# Mutating a nanobody against a Mif2/CENP-C cupin protein

The target is the Mif2/CENP-C cupin domain-containing protein of *Amblyomma americanum*.

Target sequence: MGIMKLRPDCEKPLAVDYVHDMCFYVLDDGLMVSTVGDAWTLLEKGSVFRLLSGMPYSFKNVGTSTSKLFYVLMKPRT

Starting nanobody, numbered sequentially: QVQLVETGGGLVQTGGSLRLSCKASGRTSRINTVGWFRQAPGKERDFVAKINWVDGTTTYADSVKGRFTISRDNASNMVYLLMNNLKPEDTAVYYCAANLYDNDLSDRYEFWDYWGQGTQVTVSS

A model of the two together, with the target as the first chain:
């Protein structure tokens, strides 16, 4: 389990986890995620989303304050 | 976007000291965290230490606590790893790494986005 924290105008560049699925809980407003090309989705505080193993993803903070995501790593079902 | 270059590696005897340096360049204003990892032959990269670029908070692996000190010089965009009381088990290639975000699981090398080329540290008996 962990927390990712992004300051304003900061990003997590493109990444892929080939071993785990990830489940995210959005702790603050202002974050965007991309999983498909250049398409960015604004994440609402309190929402939950999952990234499957092998899916590329990136985050950016388009808000004015530090924003956080809580997450867990899960093994994919065999 | 961010470039990291390590210097200061070399050969040292057991009980000796070395200081590694990591120069950050490029978009350094967005760096959140800088850390050191090491990789012995046949092993994965293991976490050594990290420092928060903004507030100076430090974290160390248990195997190096009390012997290694991570520090920074914000004016020069430098991060240092002072390694005292070196042991043969400390022999590895040491890597500087950086992230533009903070992450609680930052001891996992898979979550680090920017890396230097590595510098060899060899501790002889």
């Amino acid at each position: 389990m962990g927390i990712m924290k992004l300051r304003p105008d900061c990003e997590k560049p493109l990444a892929v986890d080939y071993v785990h699925d990830m489940c995210f809980y959005v702790l603050d407003d202002g974050l965007m995620v991309s999983t498909v090309g250049d398409a960015w989705t604004l994440l609402e505080k309190g929402s939950v989303f999952r990234l499957l193993s092998g899916m590329p993803y990136s985050f950016k903070n388009v808000g004015t304050s530090t924003s956080k995501l809580f997450y867990v790593l899960m093994k994919p079902r065999t | 976007q961010v470039q990291l270059v390590e210097t200061g590696g070399g050969l040292v005897q057991t009980g000796g000291s070395l200081r590694l340096s990591c120069k950050a360049s490029g978009r350094t204003s967005r760096i959140n965290t800088v850390g050191w990892f090491r990789q012995a032959p046949g092993k994965e990269r293991d976490f050594v230490a990290k420092i928060n670029w903004v507030d100076g908070t430090t974290t160390y692996a248990d195997s190096v606590k009390g012997r290694f000190t991570i520090s920074r010089d914000n004016a020069s965009n430098m991060v240092y790893l002072l390694m005292n009381n070196l042991k043969p088990e400390d022999t590895a290639v040491y890597y500087c790494a950086a992230n533009l975000y903070d992450n609680d699981l930052s001891d996992r090398y898979e979550f680090w986005d920017y890396w230097g080329q590595g510098t060899q540290v060899t501790v002889s008996s």

All structures and outcomes here are computed predictions, not laboratory measurements.

## Asp102 to Gly, Asp104 to Phe, Asp113 to Ser

The starting nanobody is our baseline. In its CDR3, Asp102 and Asp104 pair backbones with target Lys5 and Ile3, while Asp113 forms a salt bridge with target Lys12. These mutations presumably make the binder inferior to the baseline. No reliable pose emerges, but glycine's flexibility or the missing charge could contribute.

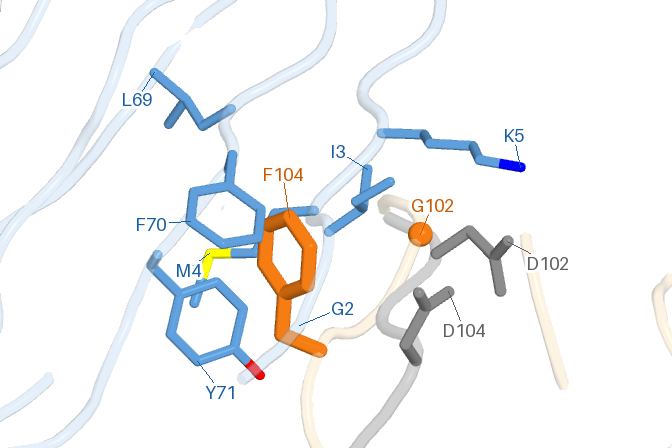
Asp104 to Phe and Asp102 to Gly, overlaid on the baseline pose near target Ile3 and Lys5, with old side chains gray, new ones orange and target residues blue. Throughout, dashed lines are the polar contacts of just the one model drawn; the discussion ignores those that don't recur across predictions.

## Tyr101 to Phe, Tyr114 to Arg

Binder Tyr101 lies against target Met4, Leu6 and Lys12, hydrogen-bonding to the lysine; binder Tyr114 rests on target Pro13. For this mutant, predicted affinity declines. Its placement is too uncertain to blame either mutation.

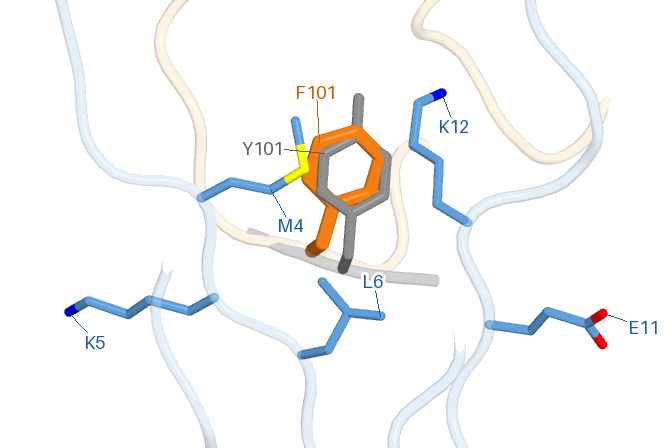
Tyr101 to Phe beside target Met4, Leu6 and Lys12.

## Arg30 to Lys, Tyr101 to Arg, Asp113 to Gln

Binder Arg30 and Asp113 form salt bridges with target Asp9 and Lys12, and Tyr101 covers target Met4 and Leu6. If we introduce these mutations, we see looser predicted binding. The contacts are unresolved, though arginine plausibly suits that greasy patch poorly.

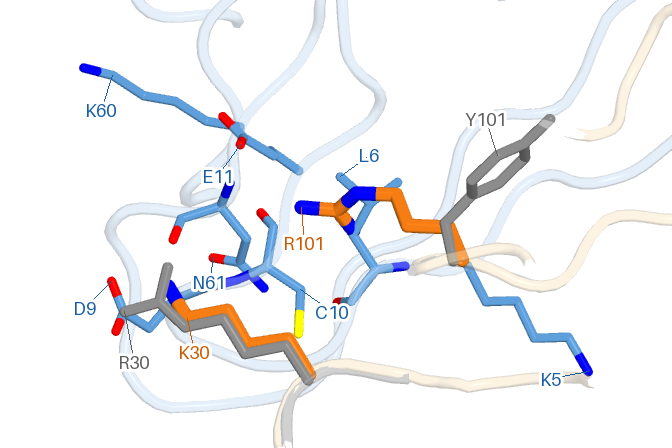
Tyr101 to Arg and Arg30 to Lys, overlaid on the baseline pose near target Leu6 and Asp9.

## Ile31 to Leu, Asp104 to Leu, Arg108 to Thr

Binder Ile31 and Asp104 hydrogen-bond to target Arg7 and Ile3, and Arg108 touches target Leu73. When these mutations enter the baseline, modelled binding is essentially unchanged. Thr108 loses contact, but both leucines keep the backbone hydrogen bonds, which may explain the tolerance.

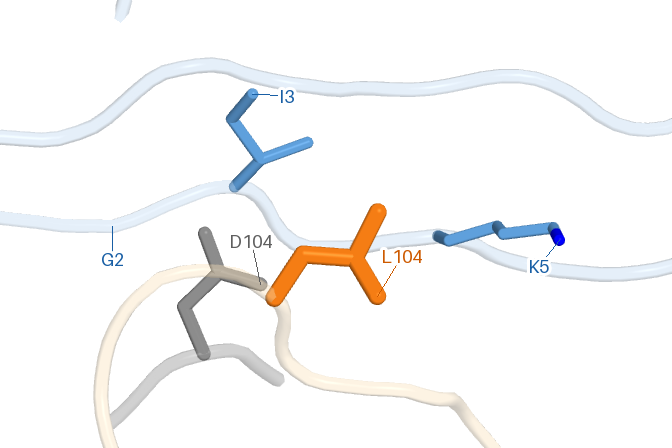
Asp104 to Leu beside target Gly2, Ile3 and Lys5.

## Arg30 to Met, Ile31 to Phe, Arg108 to Val

In CDR1, Arg30 pairs with target Asp9 and Ile31 bonds to target Arg7; Arg108 meets target Leu73. These mutations presumably leave the binder on par with the baseline. Met30 now touches target Cys10, Phe31 only grazes Arg7, and Val108 still reaches Leu73. New packing may offset the lost salt bridge.

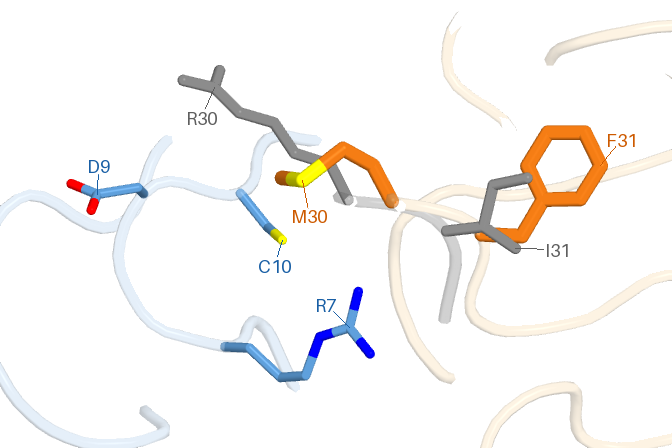
Arg30 to Met and Ile31 to Phe near target Arg7, Asp9 and Cys10.

## Ser29 to Arg, Tyr114 to Phe

Binder Ser29 brushes target Arg7, and Tyr114 leans on target Pro13. For this mutant, computed affinity holds steady. The pose is uncertain, but phenylalanine could preserve a ring against the proline.

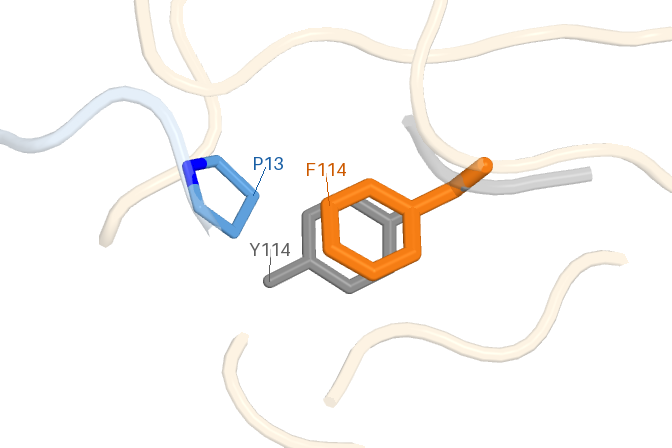
Tyr114 to Phe beside target Pro13.

## Asp102 to Met, Asn103 to Ser, Asp104 to Gln

These binder residues hydrogen-bond to target Lys5, Tyr71 and Ile3, respectively. If we replace all three, we can expect looser binding. Without a dependable structure, we can only guess that serine is too short to reach Tyr71.

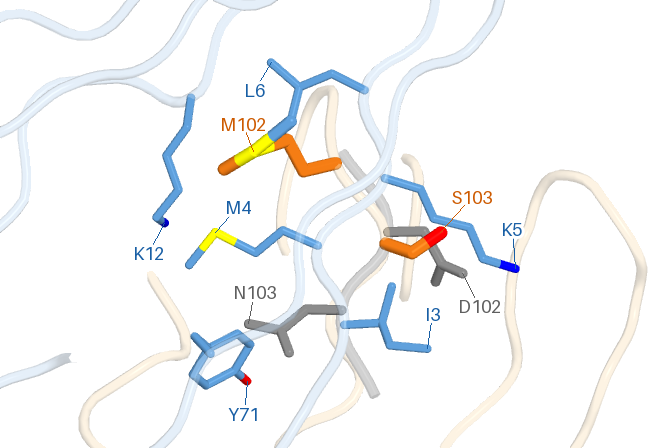
Asp102 to Met and Asn103 to Ser near target Lys5 and Tyr71.

## Asn103 to Tyr, Asp113 to Ile

Binder Asn103 bonds to target Tyr71, and Asp113 balances target Lys12. When both mutations are introduced, predicted binding is weakened. The geometry is unsettled; crowding at 103 and lost charge at 113 are both possible causes.

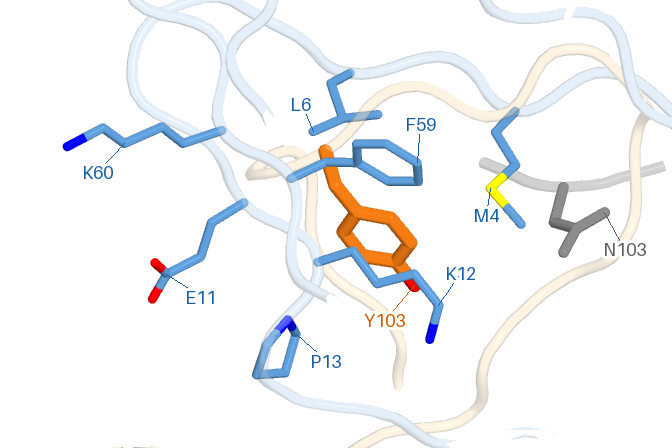
Asn103 to Tyr, overlaid on the baseline pose near target Met4, Leu6 and Lys12.

## Asp104 to Leu

Binder Asp104 touches target Gly2 and bonds to the backbone of target Ile3 through both its backbone and side chain. Leucine presumably leaves the binder level with the baseline. Its contacts cannot be assigned, but the carboxylate appears dispensable.

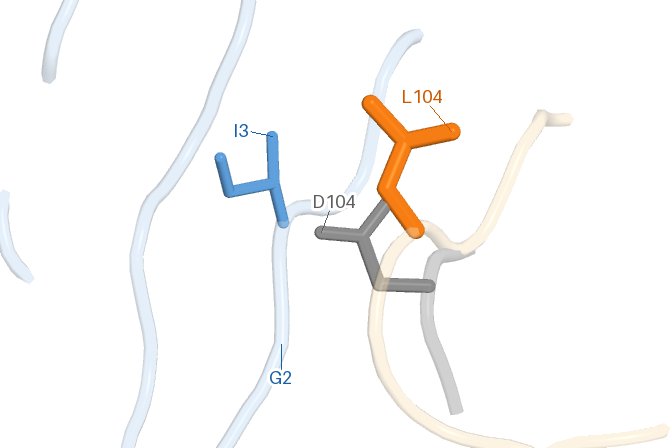
Asp104 to Leu beside target Gly2 and Ile3.

## Asn32 to Asp, Leu105 to Ile, Tyr114 to Glu

Binder Asn32 skims target Arg7, Leu105 contacts target Met1, Gly2 and Tyr71, and Tyr114 covers target Pro13. For this mutant, predicted affinity falls, so the starting design remains the baseline. No trustworthy contacts explain the drop.

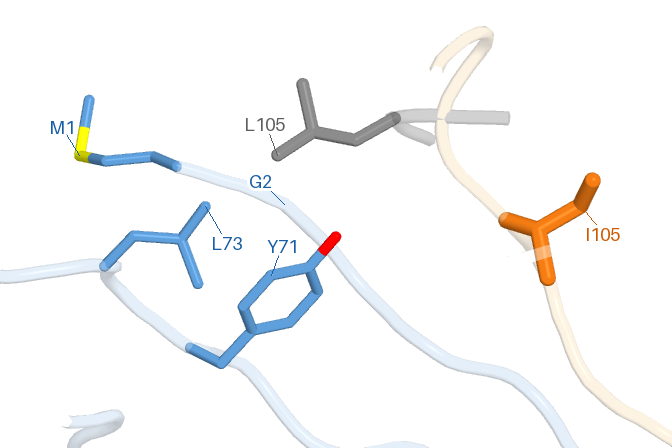
Leu105 to Ile, overlaid on the baseline pose near target Met1, Gly2 and Tyr71.

## Asp55 to Glu, Leu100 to Gln, Tyr101 to Phe

Binder Asp55 has no stable partner, Leu100 grazes target Cys10 and Glu11, and Tyr101 hydrogen-bonds to target Lys12. If we introduce these mutations, we see tighter predicted binding, and the mutant becomes the baseline.

Gln100 lies against target Glu11 and hydrogen-bonds to its backbone, which leucine's side chain cannot do. Phe101 loses its hydrogen bond but still covers target Met4, Leu6 and Lys12, while Glu55 stays unpaired. The glutamine is a plausible contributor, though it is not tested alone.

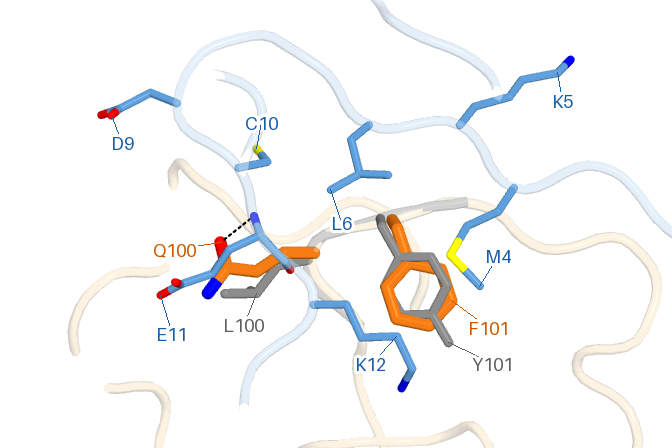
Tyr101 to Phe and Leu100 to Gln near target Met4, Leu6, Glu11 and Lys12.

## Gln100 to Lys, Asp113 to Glu

Binder Gln100 bonds to target Glu11, and Asp113 pairs with target Lys12. When these mutations enter the baseline, modelled binding is greatly weakened. No pose is convincing, but Lys100 might be repelled by Lys12, or the longer Glu113 might misalign the salt bridge.

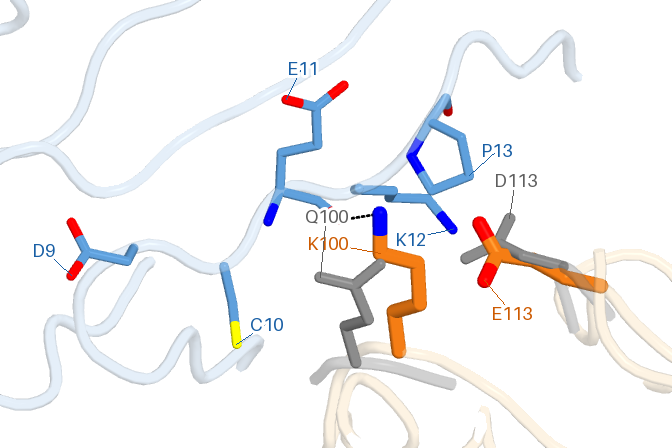
Gln100 to Lys and Asp113 to Glu near target Glu11, Lys12 and Pro13.

## Asn103 to Asp, Asp104 to Leu

Binder Asn103 hydrogen-bonds to target Tyr71, and Asp104 to target Ile3. This pair presumably makes the binder superior to the baseline, and both mutations carry forward.

Asp103 keeps the Tyr71 bond and adds one to the backbone of Ile3. Leu104 retains its backbone pairing and nestles against target Ile3 and Lys5, while binder Glu55 gains a salt bridge with Lys5. Leucine alone is neutral in the starting design, so the two may cooperate: position 103 takes over the side-chain hydrogen bond while 104 supplies nonpolar packing.

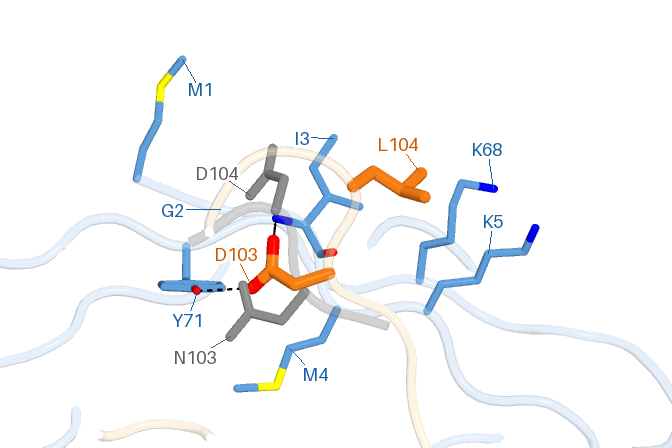
Asp104 to Leu and Asn103 to Asp near target Ile3, Lys5 and Tyr71.

## Val54 to Gln, Gln100 to Leu, Tyr114 to Ile

Binder Val54 touches target Arg7, Gln100 bonds to target Glu11, and Tyr114 now scarcely reaches target Pro13. For this mutant, computed affinity declines sharply. Losing the glutamine's hydrogen bond is a reasonable suspect, but the pose is unclear and the other mutations may matter.

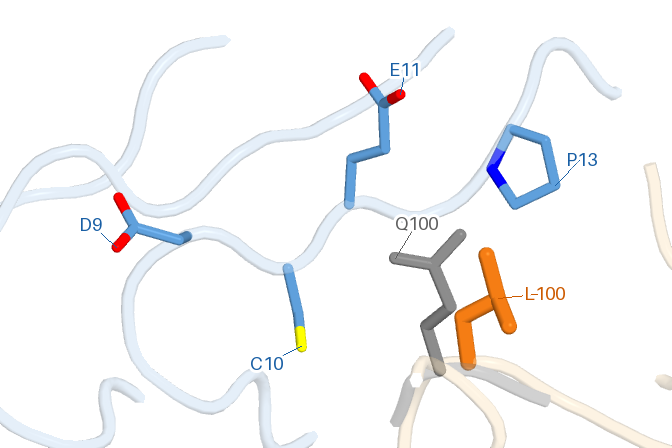
Gln100 to Leu near target Cys10 and Glu11.

## Arg30 to Tyr, Gln100 to Tyr, Phe111 to Trp

Binder Arg30 engages target Asp9 and Cys10, Gln100 holds target Glu11, and Phe111 sits among target Met4, Met22, Tyr71 and Leu73. If we introduce these large aromatics, we can expect much looser binding. Crowding and lost polar bonds are plausible, though no firm structure supports either.

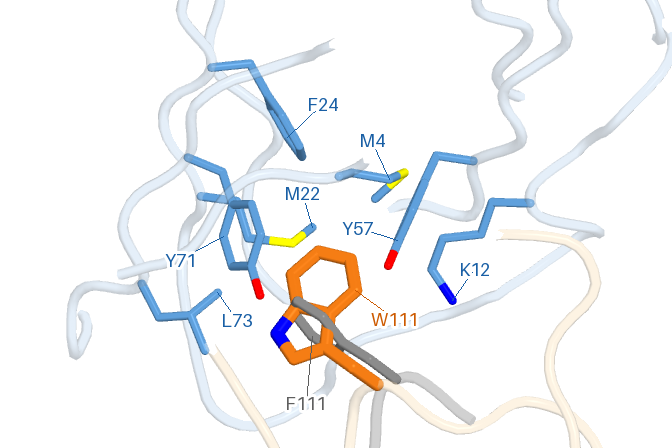
Phe111 to Trp among target Met4, Met22, Tyr71 and Leu73.

## Val54 to Phe

In CDR2, Val54 rests against target Arg7. When phenylalanine is introduced, predicted binding is essentially unchanged, and the baseline keeps valine. Phe54 makes no lasting contact, suggesting that this packing contributes little.

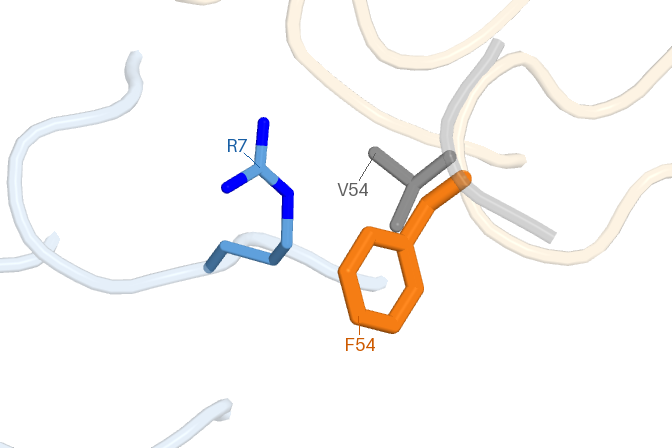
Val54 to Phe near target Arg7.

## Leu104 to Tyr

Binder Leu104 fits against target Ile3 and Lys5. Tyrosine presumably makes the binder far inferior to the baseline. The backbone pairing survives, but the packing disappears, along with binder Glu55's salt bridge and binder Asp103's bond to Ile3. The ring is probably too bulky here and unsettles its neighbours.

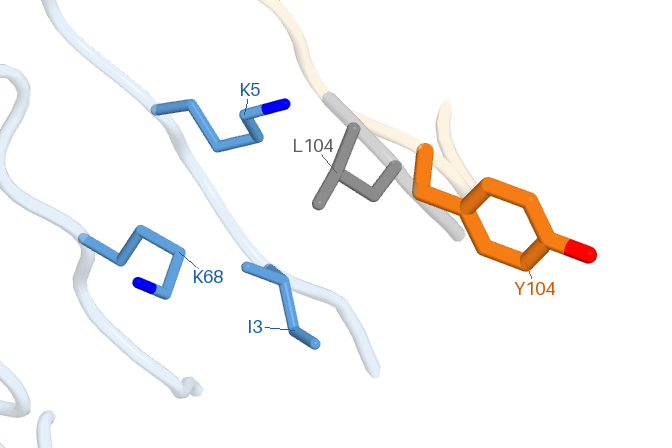
Leu104 to Tyr near target Ile3, Lys5 and Lys68.

## Trp53 to Leu

Binder Trp53, in CDR2, has no persistent contact with the target. For this mutant, predicted affinity improves, and it becomes the baseline. Leu53 also lacks a partner, but binder Arg30 regains a backbone hydrogen bond to target Arg7, and Asp103 now touches target Gly2. The effect seems indirect, perhaps because a smaller side chain lets nearby loops settle.

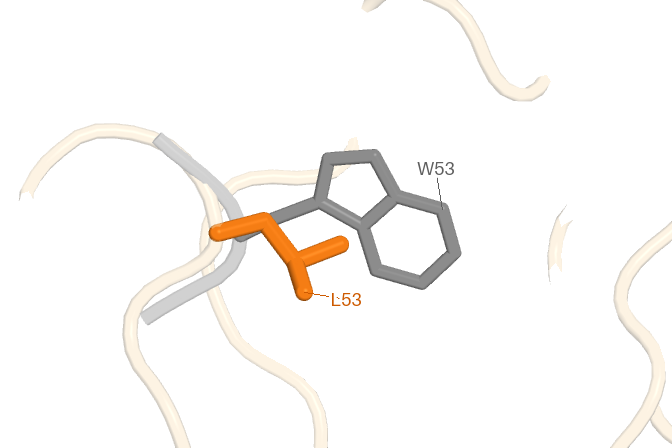
Trp53 to Leu, with no target residue close enough to draw.

## What this target wants from a binder

The best design overall carries Trp53 to Leu, Asp55 to Glu, Leu100 to Gln, Tyr101 to Phe, Asn103 to Asp and Asp104 to Leu. It is predicted to bind far better than the start, with moderate confidence in the modelled interface.

Final sequence: QVQLVETGGGLVQTGGSLRLSCKASGRTSRINTVGWFRQAPGKERDFVAKINLVEGTTTYADSVKGRFTISRDNASNMVYLLMNNLKPEDTAVYYCAANQFDDLLSDRYEFWDYWGQGTQVTVSS

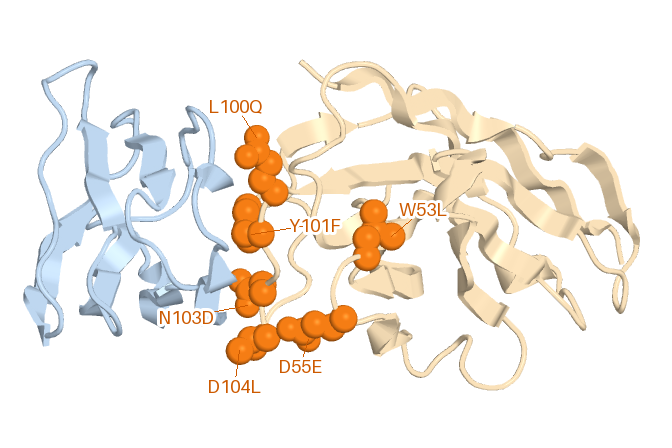
The final complex, with the target pale blue, the binder pale orange and mutated side chains as orange spheres.

The predictions favor an interface carried by CDR3, with binder positions 102 and 104 pairing backbones with target Lys5 and Ile3. Nonpolar side chains surround this pairing: Phe101 on target Met4 and Leu6, leucines at 104 and 105 along the target's first residues, and Phe111 against target Met22, Tyr71 and Leu73.

They also favor well-placed polar groups: an amide at binder position 100 for the backbone of target Glu11, a short acid at 103 for target Ile3 and Tyr71, and acids at 55 and 113 for target Lys5 and Lys12. Leucine is preferred over tryptophan at binder position 53, while 31, 54 and 108 appear tolerant.

The clearest thing to avoid is tyrosine at 104. Every mutant replacing binder Gln100 or Asp113, or removing the ring at 114, also fares worse in the predictions, although those mutations always come with others.